Biochemist: What is the target, and where does the binder sit on it?

Structural biologist: It is a DUF1918 domain-containing protein from Micrococcaceae, possibly just one domain of it. The site is mostly loops, with a few strand residues and one from a helix. An 88-residue minibinder lays two helices against it.

Biochemist: Here is the target sequence: MKFKLGDPVRVIATPSRFFDMVGAVCDVDRHHPLLPYQVTGLEGRPLWFGPNELILAEHQMEEAS

And the starting binder: SALEAELRRTKRRKKYTIDVITPAIEVQEERVARLAARLEAEPGNEEIARELRRAKKKLAEAEDQYERERAAYEREIRRLQRRIREAQ

Computed backbone of the complex, before any changes:
């Protein structure tokens, strides 16, 4: 998986209303090939994104292990 | 004009967003249907029931996202169209 729960992510899809905004991954759906990542912190409710719409934000969160 | 260019960009952003979310909704609808059929064949299977509840929640979230995004873009498009008319 490209991202994990809790990862800070930046929206890099230029057509998106949320371009250049930073949120956090709050759910991952491995069975959804199109929009596997749910991101919170961009507006009042979480939004689903594809892997190519996001990049890890400038500072990385440590992985839980 | 600058306003007309922004209107075209906003329409492209709407199309992008709708085209990304629409097939995602369709995939989740199919997944819900398959899980519901499996659960009907195995009514006491808690794993299938849990997966079905999760799939339904994700479908509802995708549908909510679709409606929120569609409404936001339509509002912006109407605002830009009004501003263009007022500038003429």
């Amino acid at each position: 998986m490209k991202f994990k729960l809790g990862d800070p992510v930046r929206v890099i899809a230029t057509p998106s209303r949320f371009f250049d905004m930073v949120g956090a991954v709050c759910d991952v759906d491995r069975h959804h090939p199109l929009l596997p990542y749910q991101v919170t912190g961009l507006e009042g409710r979480p939004l689903w994104f594809g892997p190519n719409e996001l990049i890890l934000a400038e500072h990385q969160m440590e992985e839980a292990s | 004009s600058a306003l007309e260019a922004e209107l075209r960009r906003t329409k492209r952003r709407k199309k992008y967003t709708i085209d990304v979310i629409t097939p995602a909704i369709e995939v989740q609808e199919e997944r819900v249907a398959r899980l519901a059929a499996r659960l009907e064949a195995e009514p006491g299977n808690e794993e299938i029931a849990r997966e079905l509840r999760r799939a339904k929640k994700k479908l509802a979230e995708a549908e909510d996202q679709y409606e929120r995004e569609r409404a936001a873009y339509e509002r912006e498009i109407r605002r830009l169209q009004r501003r263009i008319r007022e500038a003429q």

What kind of evidence do we have?

Structural biologist: Every structure and binding outcome here is a computational estimate, and none has been measured.

Biochemist: Then take A24L+Y73R. What do those binder residues touch, and what happens?

Structural biologist: A24, in the first helix, rests against target L34 and L35. Y73, in the second, lies against target R17 and hydrogen-bonds to the backbone of target P15. The pair is predicted to bind worse than the start, and no reliable pose emerges. Leucine may crowd the loop, or arginine may repel R17, but this variant cannot separate the two.

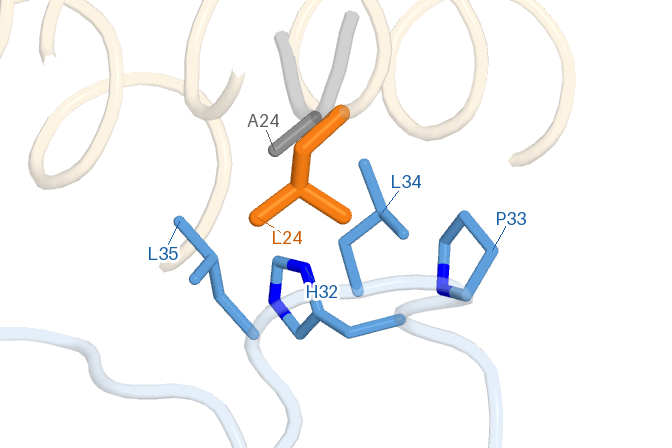
A24L beside target H32, P33, L34 and L35, with the old side chain gray, the new one orange and target residues blue. The close-ups each come from a single predicted structure, whose polar contacts are dashed; the description keeps to bonds found in a majority of the models.

Biochemist: What about E61F?

Structural biologist: Binder E61, in the second helix, hydrogen-bonds to target W48. Phenylalanine there is predicted to destabilize the complex, leaving the binder's placement uncertain. Its ring cannot replace that hydrogen bond, which probably matters more than any aromatic contact it offers.

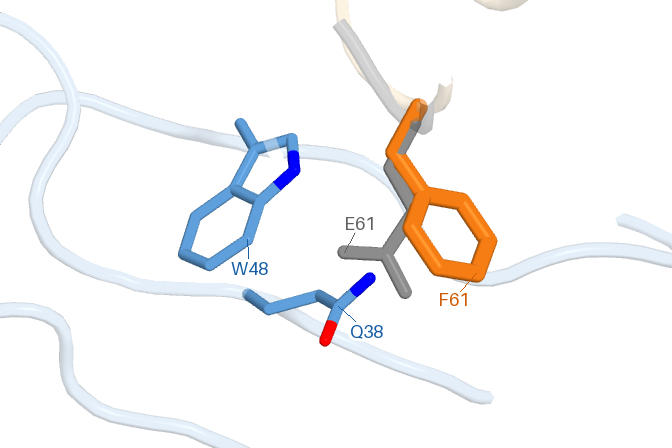
E61F with target Q38 and W48.

Biochemist: R68K keeps the positive charge. How does it fare?

Structural biologist: Binder R68, in the second helix, forms a salt bridge with target E43, hydrogen-bonds to the backbone of target P46 and lies against target R45 despite their like charges. With lysine the modelled interaction gets weaker, and there is no dependable pose. Arginine's broad, flat tip may serve several partners in a way that one amino group cannot.

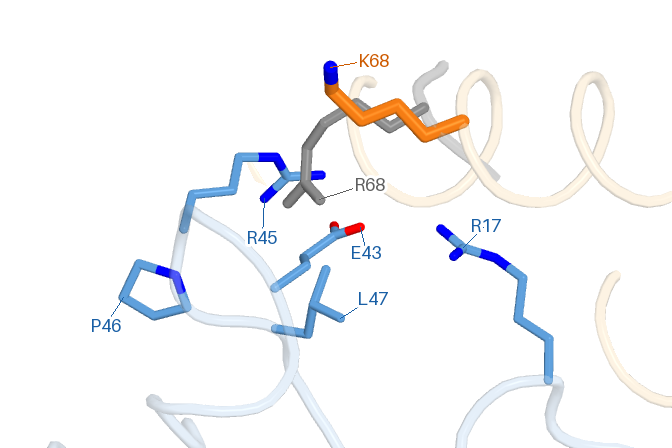
R68K among target R17, E43, R45, P46 and L47.

Biochemist: And E61H?

Structural biologist: This again replaces the glutamate bonded to target W48. It is predicted to bind worse than the start, with no trustworthy arrangement to inspect. Histidine can form hydrogen bonds, so the two ring substitutions together suggest that glutamate's reach, shape or charge matters here.

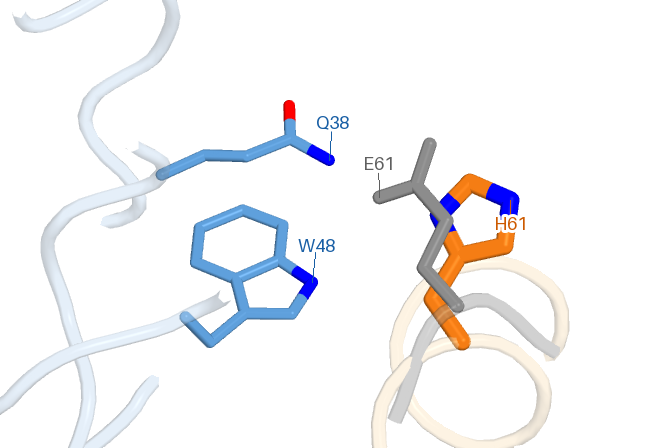
E61H with target Q38 and W48.

Biochemist: What does Y73F do?

Structural biologist: It removes just the hydroxyl from the tyrosine that meets target R17 and the P15 backbone. This is predicted to stabilize the complex greatly, and the variant becomes the running best. F73 still lies against R17, although the hydrogen bond goes, as does the contact of binder A24 with target L34. Perhaps the ring is the useful part, and the hydroxyl's bond does not repay the cost of taking it out of water.

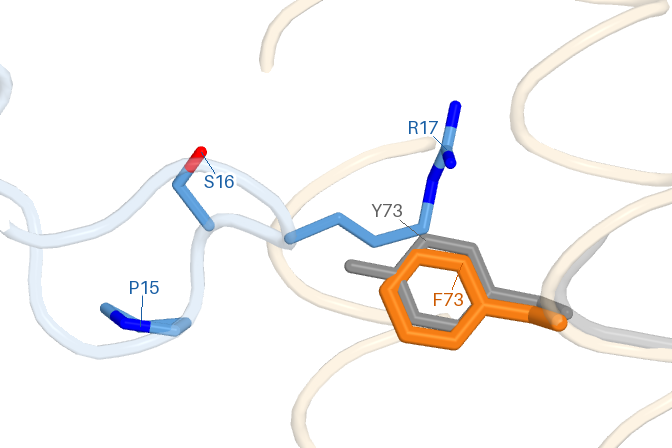
Y73F beside target P15, S16 and R17.

Biochemist: On that background, what about R13E?

Structural biologist: Binder R13, in the first helix, touches target P15 and hydrogen-bonds to its backbone. With the charge reversed, the modelled interaction gets much weaker and the binder cannot be placed reliably. Glutamate cannot donate a hydrogen bond to a backbone carbonyl, so a hold on this loop is probably lost.

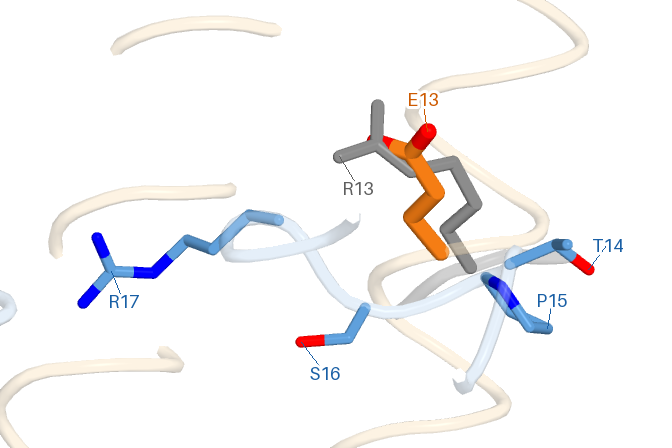
R13E beside target T14, P15, S16 and R17.

Biochemist: How does A72Y+F73E compare?

Structural biologist: Both original residues sit against target R17. The variant is predicted to bind far worse than the running best. Y72 still touches R17, but E73 makes no lasting target contact, despite its opposite charge. Binder R68 also loses its bond to the target P46 backbone and ends up near the positive R17. Losing the ring at 73 is a plausible cause, though the added bulk at 72 may contribute.

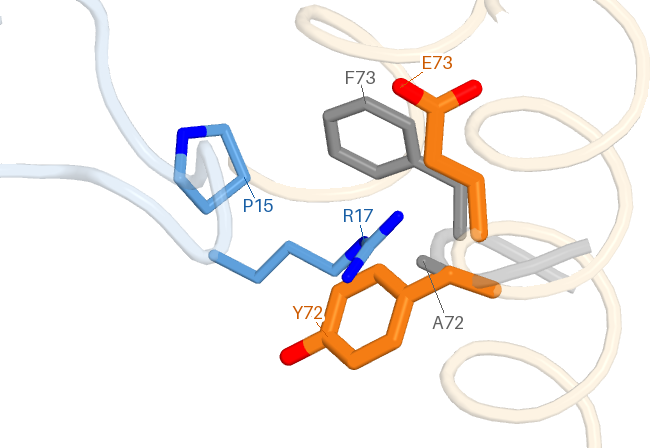
A72Y+F73E near target P15 and R17, with the old binder laid onto the new pose.

Biochemist: What happens with Y16T?

Structural biologist: Binder Y16, in the first helix, leans on target P15. Threonine is predicted to destabilize the complex. It still touches P15, and binder V27 gains contact with target L34, but binder R68 loses its bond to the target P46 backbone. Threonine branches close to the backbone and suits helices poorly, which may be the cost.

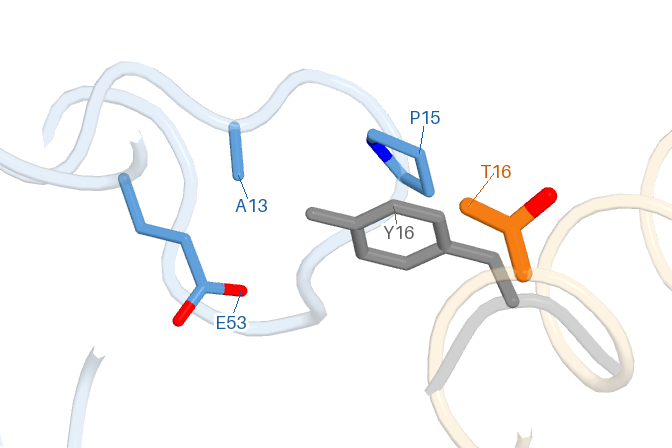
Y16T with target A13, P15 and E53.

Biochemist: And Y16A+V20L?

Structural biologist: Y16 touches target P15, while binder V20, a turn along, only grazes target L35 and E53. The pair is predicted to bind better and joins Y73F in the running best. A16 keeps the P15 contact, L20 settles against L35 and E53, and binder A24 regains target L34. Leucine's longer reach may fill a gap, and both new residues favor helices, but neither substitution can be credited alone.

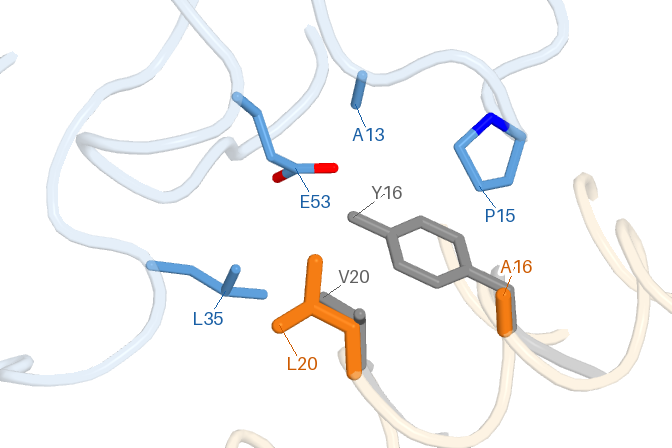
Y16A+V20L with target A13, P15, L35 and E53.

Biochemist: What about A62L?

Structural biologist: Binder A62, in the second helix, has no consistent contact with the target. With leucine the modelled interaction gets much stronger, so this substitution is carried forward too. L62 reaches target W48. Binder V27 and K58 also gain contact with target H32, and K58 hydrogen-bonds to the target L35 backbone. Leucine probably fills empty space beside the tryptophan, burying nonpolar surface and helping the neighboring loop settle.

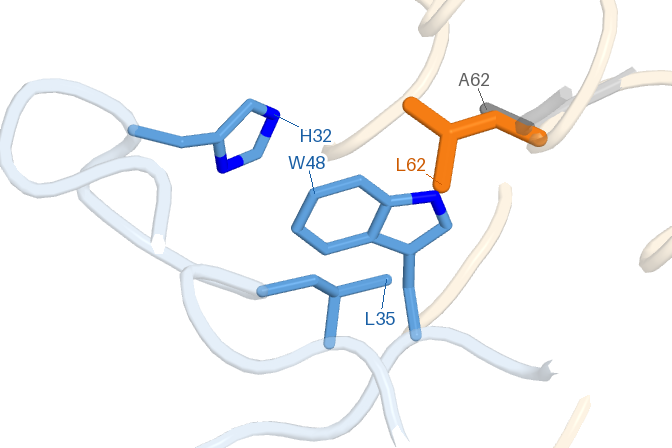
A62L with target H32, L35 and W48.

Biochemist: How does A16H fare?

Structural biologist: Binder A16 rests on target P15. With histidine, predicted binding is essentially unchanged, and the running best keeps alanine. H16 also touches P15, while binder R68 loses its salt bridge with target E43. A larger side chain seems to offer no net benefit here.

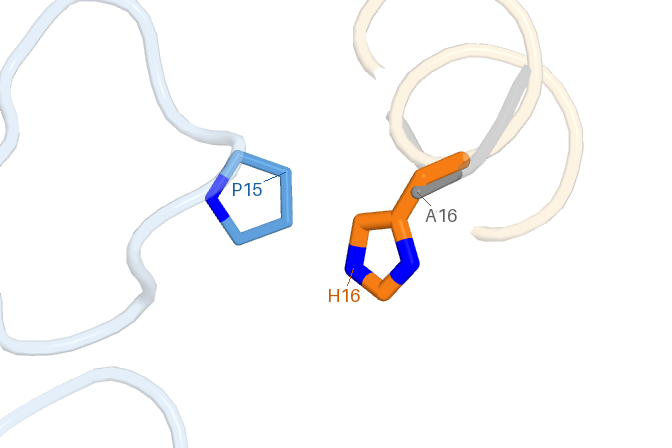
A16H beside target P15.

Biochemist: And I21Y?

Structural biologist: Binder I21, in the first helix, only brushes target L35. Tyrosine is predicted to bind worse than the running best. Y21 makes fuller contact with L35, but binder L20 loses target E53. The bulky ring may gain its contact by disturbing its neighbor's fit.

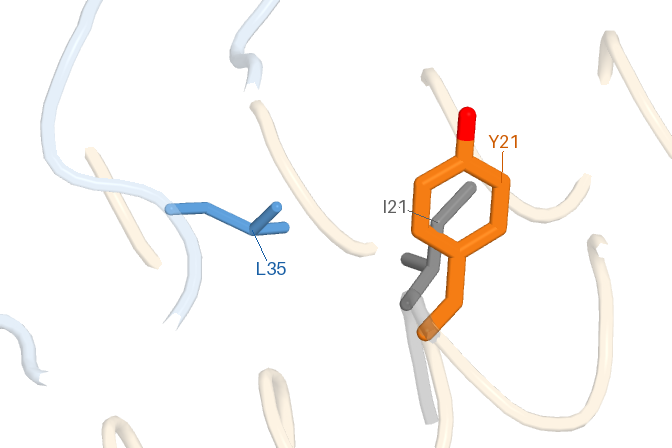
I21Y beside target L35.

Biochemist: What does K58D+R79E do?

Structural biologist: Both lie in the binder's second helix. K58 forms a salt bridge with target D29, touches target H32 and W48, and bonds to the target L35 backbone, whereas R79 has no regular partner on the target. The pair is predicted to destabilize the complex severely, and no credible pose results. Aspartate at 58 probably forfeits those contacts and repels D29, though an effect of R79E cannot be excluded.

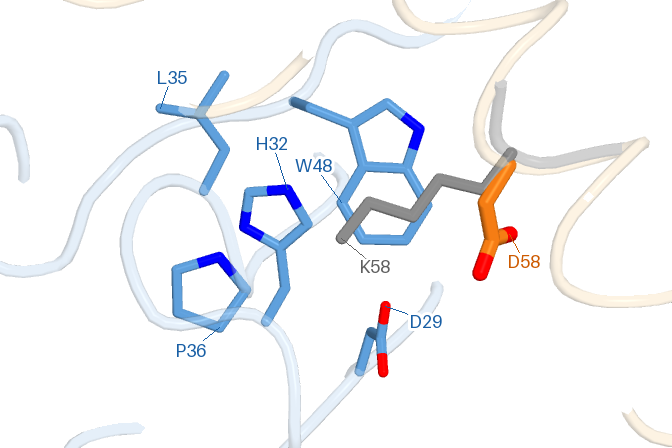
K58D near target D29, H32, L35, P36 and W48, with the variant laid onto the earlier design's pose.

Biochemist: What about I21P+K58E?

Structural biologist: This replaces the isoleucine that skims target L35 and the same lysine paired with target D29. The variant is predicted to bind far worse, with its position on the target unresolved. Proline may kink the first helix, and glutamate would bring negative charge toward target D27 and D29. Either could account for the result.

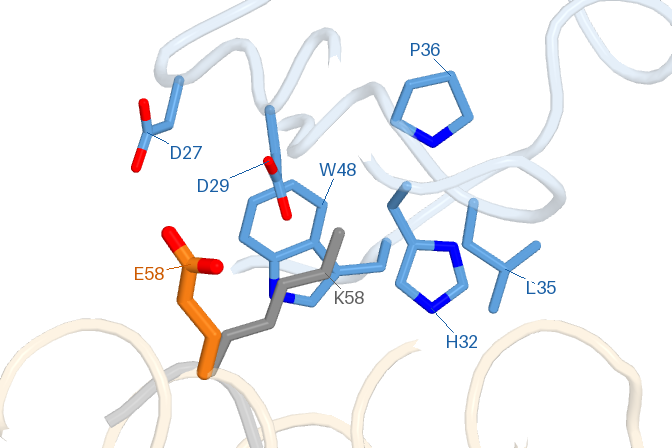
K58E near target D27, D29, H32, L35, P36 and W48, with the variant laid onto the earlier design's pose.

Biochemist: How does F73N compare?

Structural biologist: Binder F73 lies against target R17. With asparagine the modelled interaction gets weaker. N73 hardly reaches R17. Binder R13 picks up contact with R17 but loses its bond to the target P15 backbone, and binder R54 loses its bond to the target V28 backbone. A small polar group likely cannot cover the arginine as a ring does.

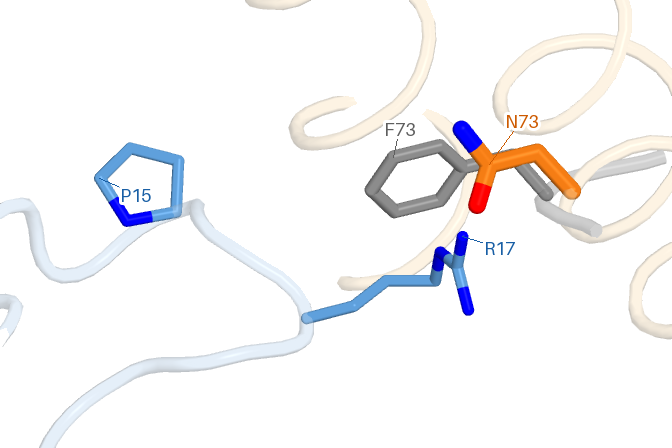
F73N with target P15 and R17.

Biochemist: And F73W?

Structural biologist: The same phenylalanine against target R17 gives way to a larger ring. The variant is predicted to bind about equally well, so F73 stays. W73 keeps the R17 contact, which suggests that either aromatic face is broad enough.

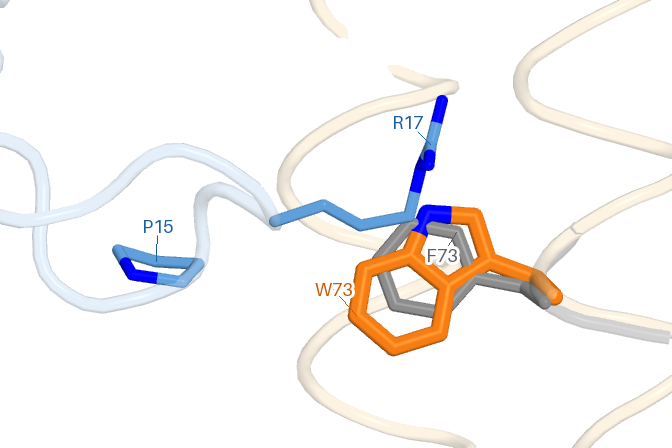
F73W with target P15 and R17.

Biochemist: Which design is best overall?

Structural biologist: The one carrying Y16A+V20L+A62L+Y73F. It is predicted to bind far better than the start, and its interface is modelled with confidence.

Its sequence is: SALEAELRRTKRRKKATIDLITPAIEVQEERVARLAARLEAEPGNEEIARELRRAKKKLAELEDQYERERAAFEREIRRLQRRIREAQ

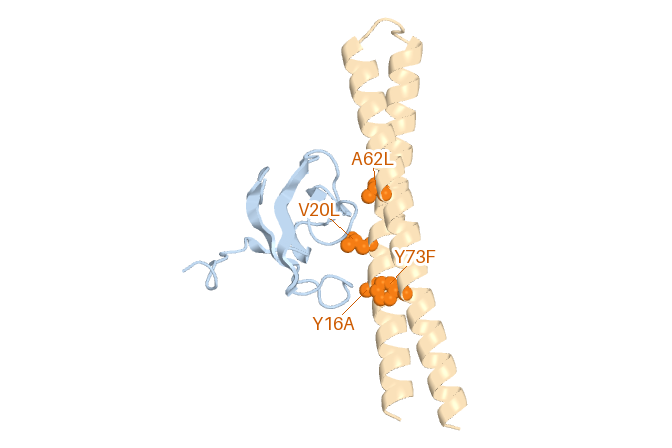
The whole final complex, with the target pale blue, the binder pale orange and side chains that differ from the start as orange spheres.

Biochemist: So what does this target want from a binder?

Structural biologist: The predictions favor well-fitted nonpolar contacts: leucine at binder position 62 against target W48, and phenylalanine or tryptophan at 73 against target R17. They also favor leucine at 20, reaching target L35 and E53, in combination with alanine at 16, where histidine is tolerated.

Around these, they favor keeping the binder's polar anchors: arginine at 13 for the target P15 backbone, glutamate at 61 for target Q38 and W48, arginine at 68 for target E43 and R45, and probably lysine at 58 for target D29. Binder R31, R54, D64 and E69 form modelled salt bridges with target D29, D27, R45 and R17 respectively, though no variant tests them.

The predictions argue against glutamate at 13, threonine at 16, tyrosine at 21, phenylalanine or histidine at 61, lysine at 68, and asparagine or tyrosine at 73. Acids at 58, proline at 21 and charged residues at 73 also look unfavorable, although each appears only alongside another substitution.